# Designing a minibinder for a TerB family tellurite resistance protein

Target, a TerB family tellurite resistance protein (possibly one domain of it): MGARRAALLTMAKMALVDGTVSDDERAMLTPLLTRGETVEALIEEASGLKLADLVSRLDRYADRFFVALRAATMAKVDAHLDAREEALYAELVEALEILPADRDLIEQSVSALDAIDPPPMHPRIAQLFQSSSFT

Starting binder: SNYSDYNMFEVELVFSFKMLAEDTPKSKEEIEKLVDKALDELEEFFKKGPSSKEIREFIKELADEFKEALD

The predicted pose of the binder on its target:
């Protein structure tokens, strides 16, 4: 399993935590899928995998950071915030070994997403994105 | 590409498109041109004052066009 697939399945696991996938979560997953892939198939595969096994495939810290950032974004767009989703996200950032300052940065970045005028990307995030497997 | 000037939605678009293009036979230069075109369209869309939900839906539409260009 490559880094792309591990990232997709991790995000799908976050989407599944409350038993339903919202339209907003589907809209965040769908752009990442090739024509041979579906959100439903991705979620079904993710349900059979342990988070630790998925995270072990993400070797680069920058990739782990962006998976955490997207997971937090998906949690924010989900209208059904509950204790299970908060617990899974907390487990994810621990398993990904996200540095405490970067966890704070993720929370700040996600809180800003509803602004009418999106803020410029934080310089730390830009640096990490340049280090990602996907750039 | 210099990412320091991108907002978070532009990062989301680039992340999505680079993940889609992982196994494509197209050259890196070809992929970059398609990404740059999509970023230009997204920048024009921002001028309409869209909500976050509308922006994500537009990125999905751009991704669908990008997937067709990869074929």
């Amino acid at each position: 399993m490559g880094a792309r697939r591990a990232a997709l399945l991790t995000m799908a696991k976050m989407a599944l935590v409350d038993g339903t996938v919202s339209d907003d979560e589907r809209a965040m997953l769908t752009p990442l899928l090739t024509r041979g892939e579906t959100v439903e198939a991705l979620i079904e595969e993710a349900s059979g995998l342990k988070l630790a096994d998925l995270v072990s495939r993400l070797d680069r810290y920058a990739d782990r950071f962006f998976v955490a950032l997207r997971a937090a974004t998906m949690a924010k767009v989900d209208a059904h915030l509950d204790a299970r989703e908060e617990a899974l996200y907390a487990e994810l950032v621990e398993a990904l070994e996200i540095l405490p300052a970067d966890r704070d940065l993720i929370e700040q970045s996600v809180s800003a997403l509803d602004a009418i005028d999106p803020p410029p990307m934080h310089p730390r995030i830009a640096q990490l994105f340049q280090s990602s497997s996907f750039t | 590409s210099n990412y320091s000037d991108y907002n978070m939605f532009e990062v989301e678009l680039v992340f999505s498109f680079k993940m889609l293009a992982e196994d494509t036979p197209k050259s890196k230069e070809e992929i970059e041109k398609l990404v740059d075109k999509a970023l230009d369209e997204l920048e024009e869309f921002f001028k309409k004052g869209p909500s976050s939900k509308e922006i994500r839906e537009f990125i999905k539409e751009l991704a669908d066009e990008f997937k067709e260009a990869l074929d």

All structures and outcomes here are computed predictions, and none has been tested experimentally.

## Trial 1

Is mutating the binder's valine 11 to lysine and alanine 63 to phenylalanine a predicted upgrade over the starting design?

No, it is a large downgrade, with no reliable binding pose. Val11 rests against the target's Phe66, Met121 and Phe129, and Ala63 against its Pro31. Lysine may bury a charge among nonpolar groups, and phenylalanine may crowd the proline, but this trial cannot separate the two.

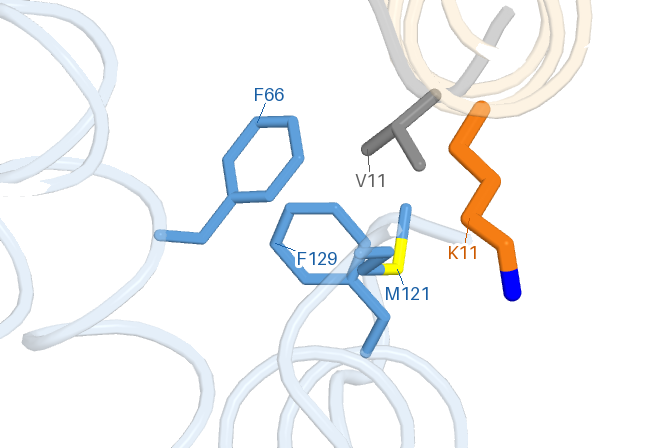
Valine 11 to lysine beside the target's Phe66, Met121 and Phe129, with the old side chain gray, the new one orange and target residues blue. Here and below, any dashes link polar atoms that lie close in one sampled model; the text counts only contacts that most of the models share.

## Trial 2

Does mutating asparagine 7 to methionine cost predicted affinity?

Yes, affinity is lost, and the pose becomes uncertain. Asn7 lies against the target's Pro118, in the loop just before the binder's first helix. Asparagine often stabilizes the start of a helix, a role methionine might fill poorly, though the contacts do not establish this.

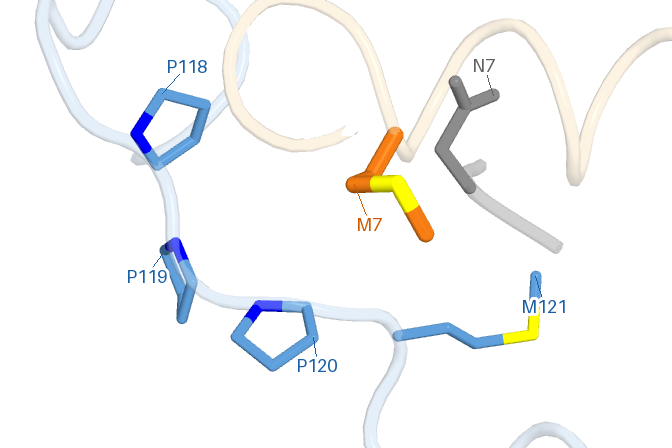
Asparagine 7 to methionine near the target's Pro118, Pro119, Pro120 and Met121.

## Trial 3

Does mutating phenylalanine 15 to lysine make a weaker or stronger predicted partner?

Much weaker, it appears. In the parent sequence, Phe15 reaches from the first helix to the target's Leu32, Phe66, Arg70, Phe129 and Phe134; the variant finds no dependable placement. Lysine probably fails to fill this largely hydrophobic site, and it would bring a positive charge near Arg70.

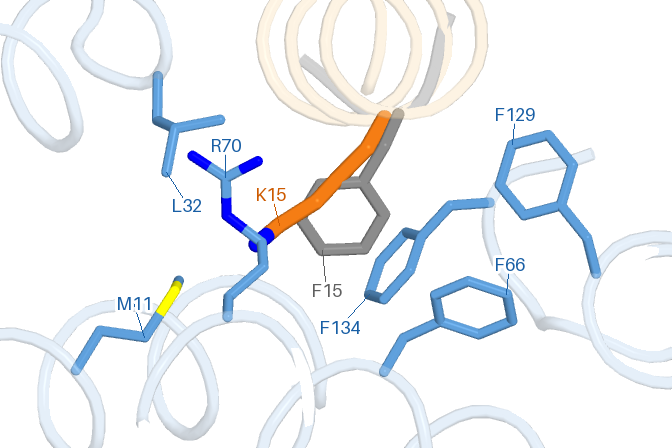
Phenylalanine 15 to lysine, overlaid on the parent pose, among the target's Met11, Leu32, Phe66, Arg70, Phe129 and Phe134.

## Trial 4

After mutating leucine 20 to lysine, is the binder expected to bind more or less avidly?

Far less avidly, it seems. Leu20, on the first helix, covers the target's Pro31, Leu32, Leu33 and Thr34. With lysine the docking becomes unreliable, suggesting that this stretch needs leucine's shape and nonpolar surface.

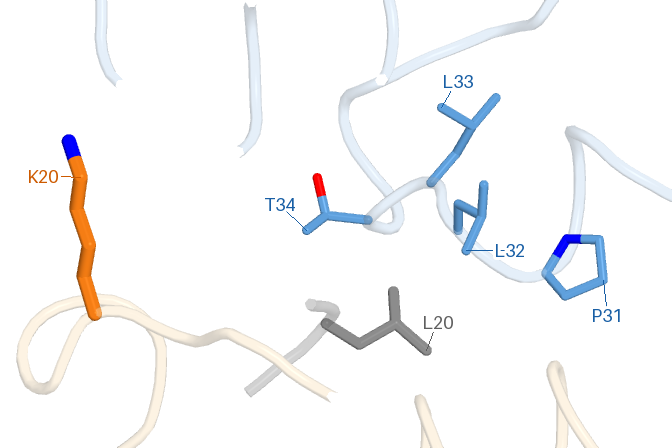
Leucine 20 to lysine, overlaid on the parent pose, beside the target's Pro31, Leu32, Leu33 and Thr34.

## Trial 5

Is mutating phenylalanine 9 to tyrosine and leucine 20 to valine an upgrade for modelled binding?

No, it is a steep downgrade, again without a trustworthy pose. Tyrosine adds a hydroxyl to a ring that meets the target's Pro118, while valine may be too short to cover Pro31 through Thr34. Either mutation, or both, could be responsible.

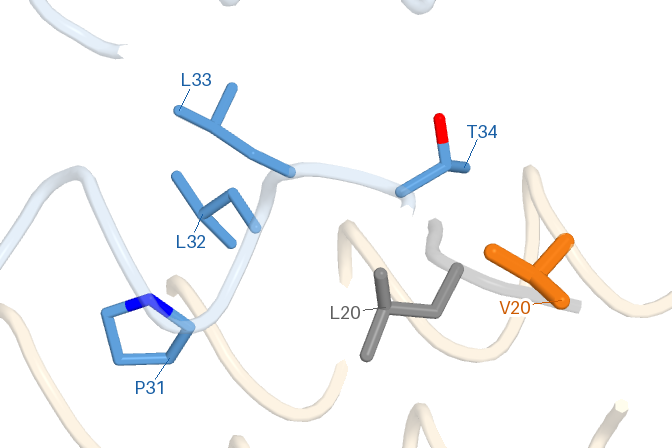
Leucine 20 to valine, overlaid on the parent pose, near the target's Pro31 through Thr34.

## Trial 6

Does the serine 52 to glutamate variant lose predicted affinity?

No, affinity is roughly preserved. Ser52, on the binder's third helix, hydrogen bonds to the backbone of the target's Leu113. Glutamate instead forms a salt bridge with Lys76 but sits near the negative Asp114, while the binder's Arg56 approaches the target's positive Arg70. The gains and penalties may cancel, and serine stays.

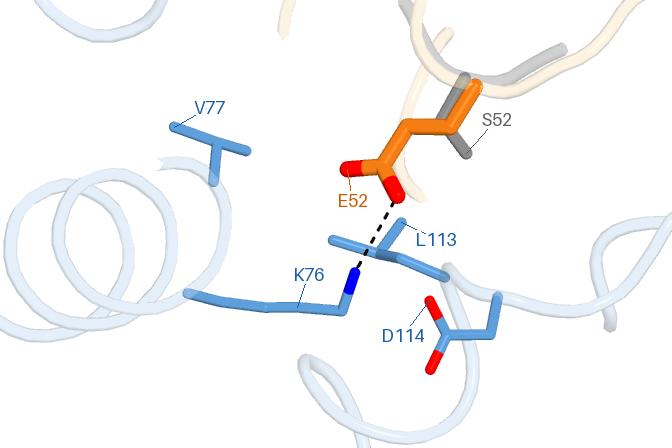
Serine 52 to glutamate near the target's Lys76, Val77, Leu113 and Asp114.

## Trial 7

Is the lysine 53 to tyrosine variant a weaker or stronger partner in the prediction?

Apparently neither. Both side chains lack a lasting target contact from this third-helix position, which probably explains the tolerance. The binder's Phe15 loses touch with the target's Leu32 at no evident cost. The parent sequence keeps lysine.

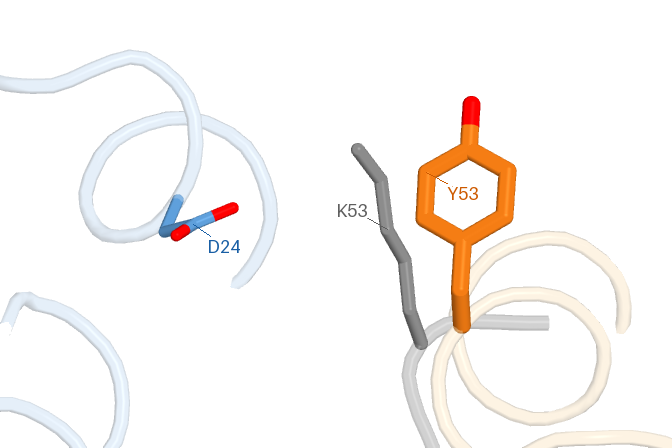
Lysine 53 to tyrosine, shown with the target's Asp24.

## Trial 8

After mutating lysine 67 to valine, is modelled binding more or less avid?

Less avid, it seems, and the pose is no longer secure. Lys67 extends from the third helix to hydrogen bond with the backbone of the target's Thr30 and Leu33. Valine's short, nonpolar side chain cannot make these bonds, which likely accounts for the loss.

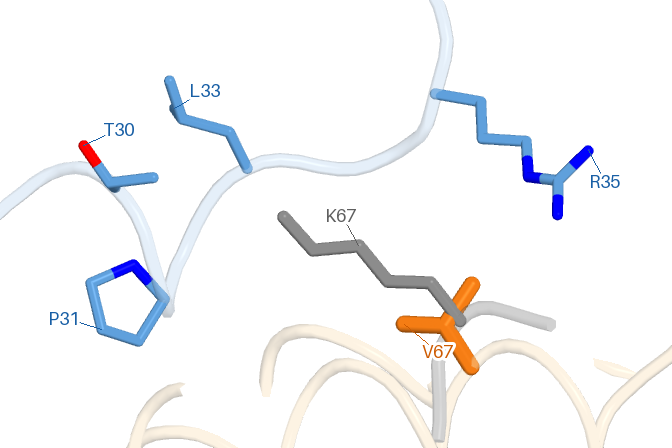
Lysine 67 to valine beside the target's Thr30, Pro31, Leu33 and Arg35.

## Trial 9

Is mutating isoleucine 55 to lysine a predicted upgrade?

Yes, it is an upgrade, and the variant becomes the parent sequence. Ile55, on the third helix, makes no consistent target contact, whereas lysine just reaches the target's loop residues Ala115, Ile116 and Pro118. A long chain with an amino tip may suit exposed loop backbone, although such light contact explains the gain only partly.

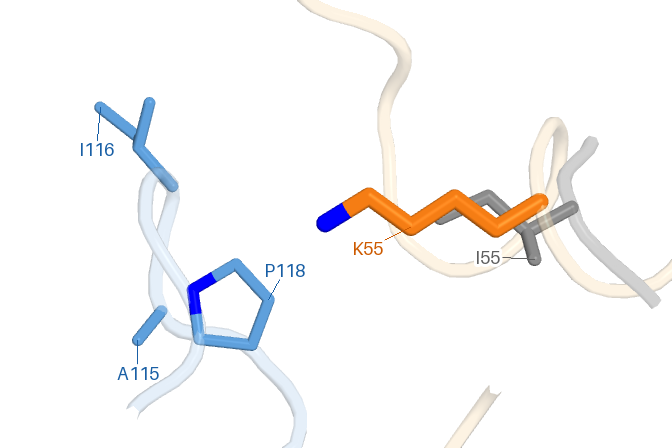
Isoleucine 55 to lysine near the target's Ala115, Ile116 and Pro118.

## Trial 10

Does mutating alanine 63 to valine reduce computed affinity?

Yes, affinity falls. Valine still meets the target's Pro31, but the first helix's contacts shift: Val11 loses the target's Phe66, Glu12 its packing against Arg70, and Phe15 loses Met11. New contacts with the target's Phe129, Gln130 and Thr135 do not compensate. Extra bulk probably nudges the binder out of position, which would also fit the result with phenylalanine in trial 1.

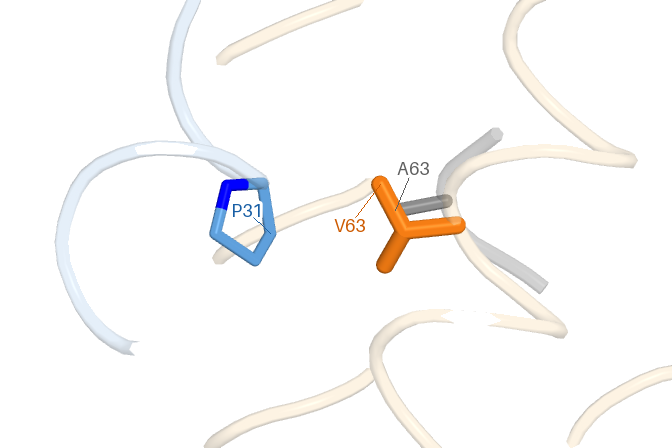
Alanine 63 to valine against the target's Pro31.

## Trial 11

Is the valine 14 to serine variant a weaker or stronger modelled partner?

Considerably weaker, it appears, with no convincing pose. Val14, on the first helix, contacts the target's Phe129 and Thr135. Smaller and polar, serine presumably gives up useful hydrophobic contact with the aromatic ring.

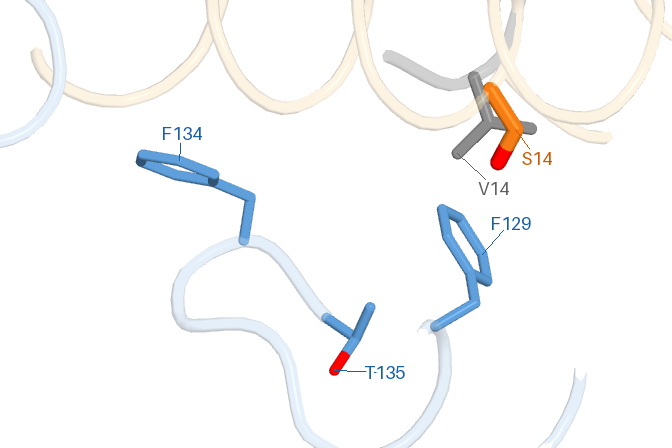
Valine 14 to serine near the target's Phe129, Phe134 and Thr135.

## Trial 12

After mutating methionine 8 to isoleucine and valine 11 to phenylalanine, is the binder predicted to bind more or less avidly?

More avidly, it seems, and both mutations enter the parent sequence. Met8 touches the target's Leu69 and Ile125, while Ile8 turns to Val110, Leu113 and Met121. Phe11 keeps valine's contacts with Met121 and Phe129, loses Phe66 and adds Ile125 and Ala126.

Elsewhere, the binder's Tyr3 gains the target's Ala126 and a hydrogen bond to Thr135, and Lys60 gains Thr30, though Phe15 loses Phe66. The two new side chains may share out this hydrophobic surface better, but neither can be credited alone.

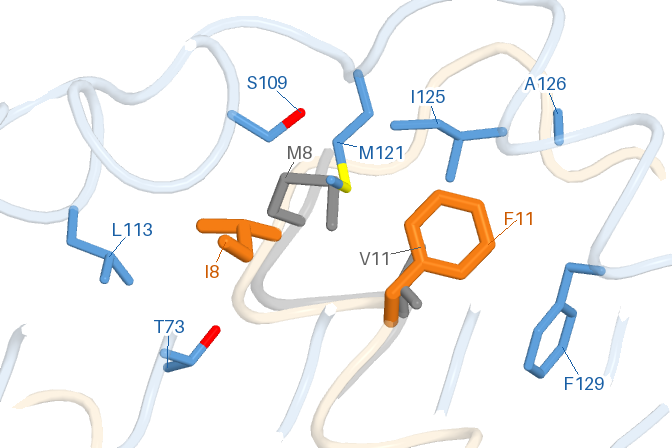
Valine 11 to phenylalanine and methionine 8 to isoleucine, with target residues including Leu113, Met121, Ile125, Ala126 and Phe129.

## Trial 13

Is mutating aspartate 71 to asparagine an upgrade for expected binding?

No, it is a sideways move, so aspartate remains. Asp71, at the binder's C terminus, forms a salt bridge with the target's Arg35, while neutral asparagine holds no stable contact. The bridge apparently contributes little, perhaps because water competes for charges at a chain end.

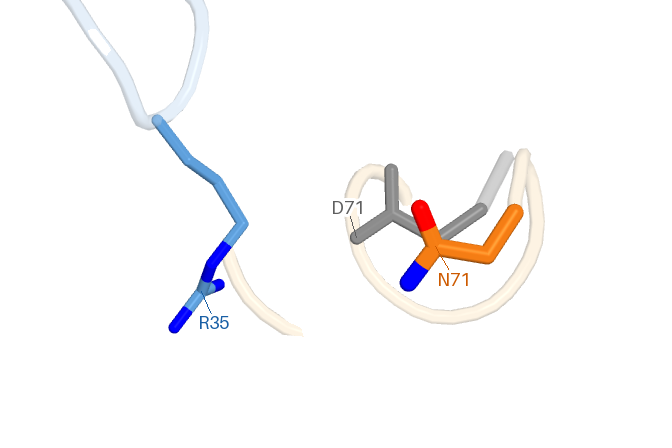
Aspartate 71 to asparagine near the target's Arg35.

## Trial 14

Does mutating aspartate 5 to asparagine and lysine 55 to proline lower predicted affinity?

Yes, affinity drops. Loop residue 5 only grazes the target's Pro120 in either form. In the current parent sequence, Lys55 hydrogen bonds to the backbone of the target's Ala115 and Ile116; proline loses these bonds and may distort the third helix.

The binder's Met19 and Leu20 also lose the target's Phe134 and Leu33, respectively, though Phe46 gains Pro118. Proline is a plausible cause, but its effect is not isolated.

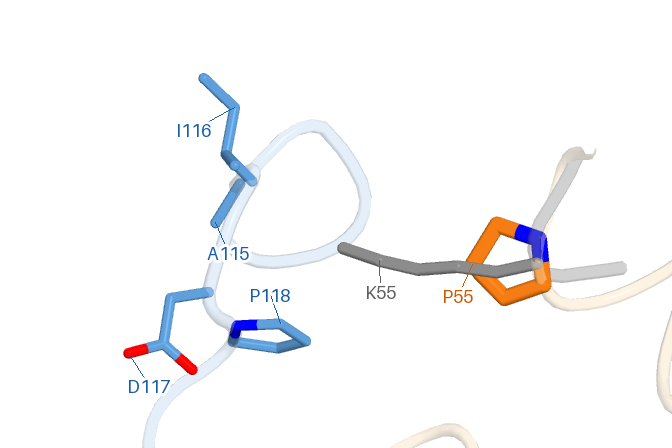
Lysine 55 to proline beside the target's Ala115, Ile116, Asp117 and Pro118.

## Trial 15

Does mutating glutamate 22 to valine give a weaker or stronger computed partner?

Stronger, it appears, and this becomes the parent sequence. Both residues lie against the target's Arg4 from the first helix. Glutamate forms no salt bridge there, so valine may better suit the arginine's hydrocarbon stem.

The binder's Ile8, Phe15 and Ser16 also gain the target's Ser109, Phe66 and Pro31, respectively. The improvement comes despite losing the Glu12 salt bridge and Phe15 contact with the target's Arg70, as well as Tyr3's hydrogen bond to Thr135.

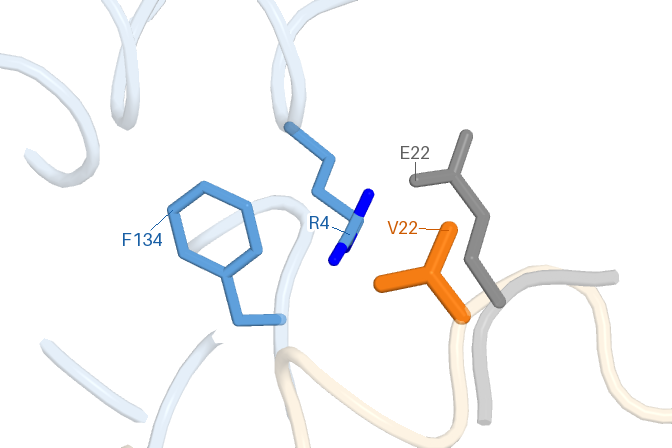
Glutamate 22 to valine near the target's Arg4 and Phe134.

## Trial 16

After mutating aspartate 5 to lysine, is predicted binding more or less avid?

Less avid, it seems. Either side chain merely brushes the target's Pro120, so direct contact does not explain the decline. The binder's Glu12 and Phe15 regain their interactions with the target's Arg70, and Arg56 meets Met28, but Phe15 loses Met11 and Phe66, and Ser16 loses Pro31. Aspartate may help shape the binder's loop, which could matter in trial 14 too.

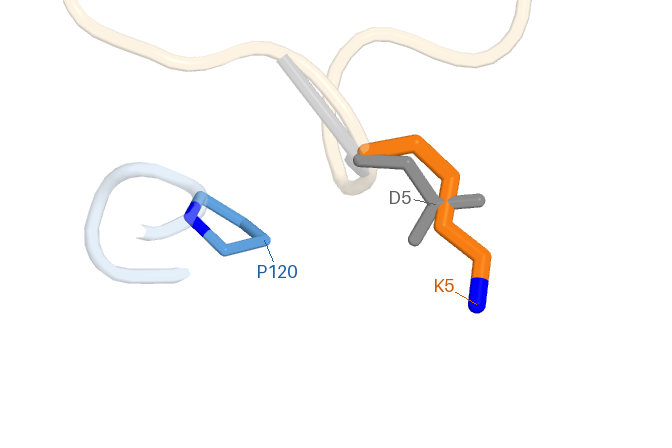
Aspartate 5 to lysine near the target's Pro120.

## The resulting design

The best design comes from trial 15 and carries methionine 8 to isoleucine, valine 11 to phenylalanine, glutamate 22 to valine and isoleucine 55 to lysine. It is predicted to bind far better than the starting design, with a confidently modelled interface.

Final binder: SNYSDYNIFEFELVFSFKMLAVDTPKSKEEIEKLVDKALDELEEFFKKGPSSKEKREFIKELADEFKEALD

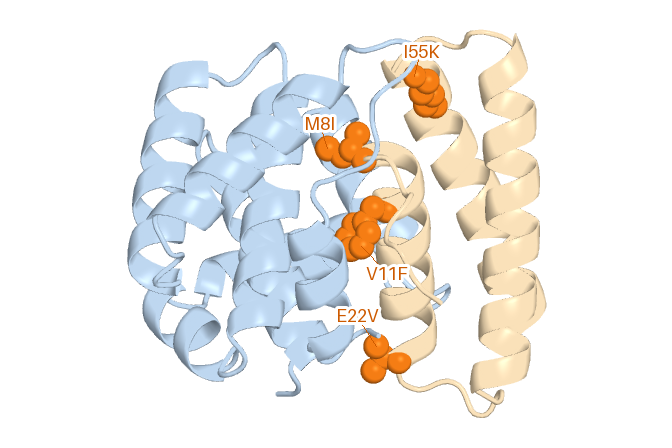
The whole final complex, with the target pale blue, the binder pale orange and side chains that differ from the start as orange spheres.

## What this target wants from a binder

The predictions favor a hydrophobic face on the binder's first helix. Ile8, Phe11, Val14 and Phe15 cover a target surface that includes Leu32, Phe66, Leu113, Met121, Ile125, Phe129 and Phe134. Further along, Leu20 covers Leu32 through Thr34, and Val22 and the untested Met19 meet Arg4.

Around this core, they favor long hydrogen bond donors, Lys55 and Lys67, that reach the target's backbone, along with a small Ala63 against its Pro31. Asp5 and Asn7 are best retained in the binder's loop. Positions 52, 53 and 71 tolerate the substitutions tried, and individual salt bridges appear dispensable.

The predictions argue against charged or small polar residues in the hydrophobic core, extra bulk at position 63 and a short nonpolar side chain at 67. Lysine at 11, valine at 20 and proline at 55 also look risky, though each is tested only alongside another mutation.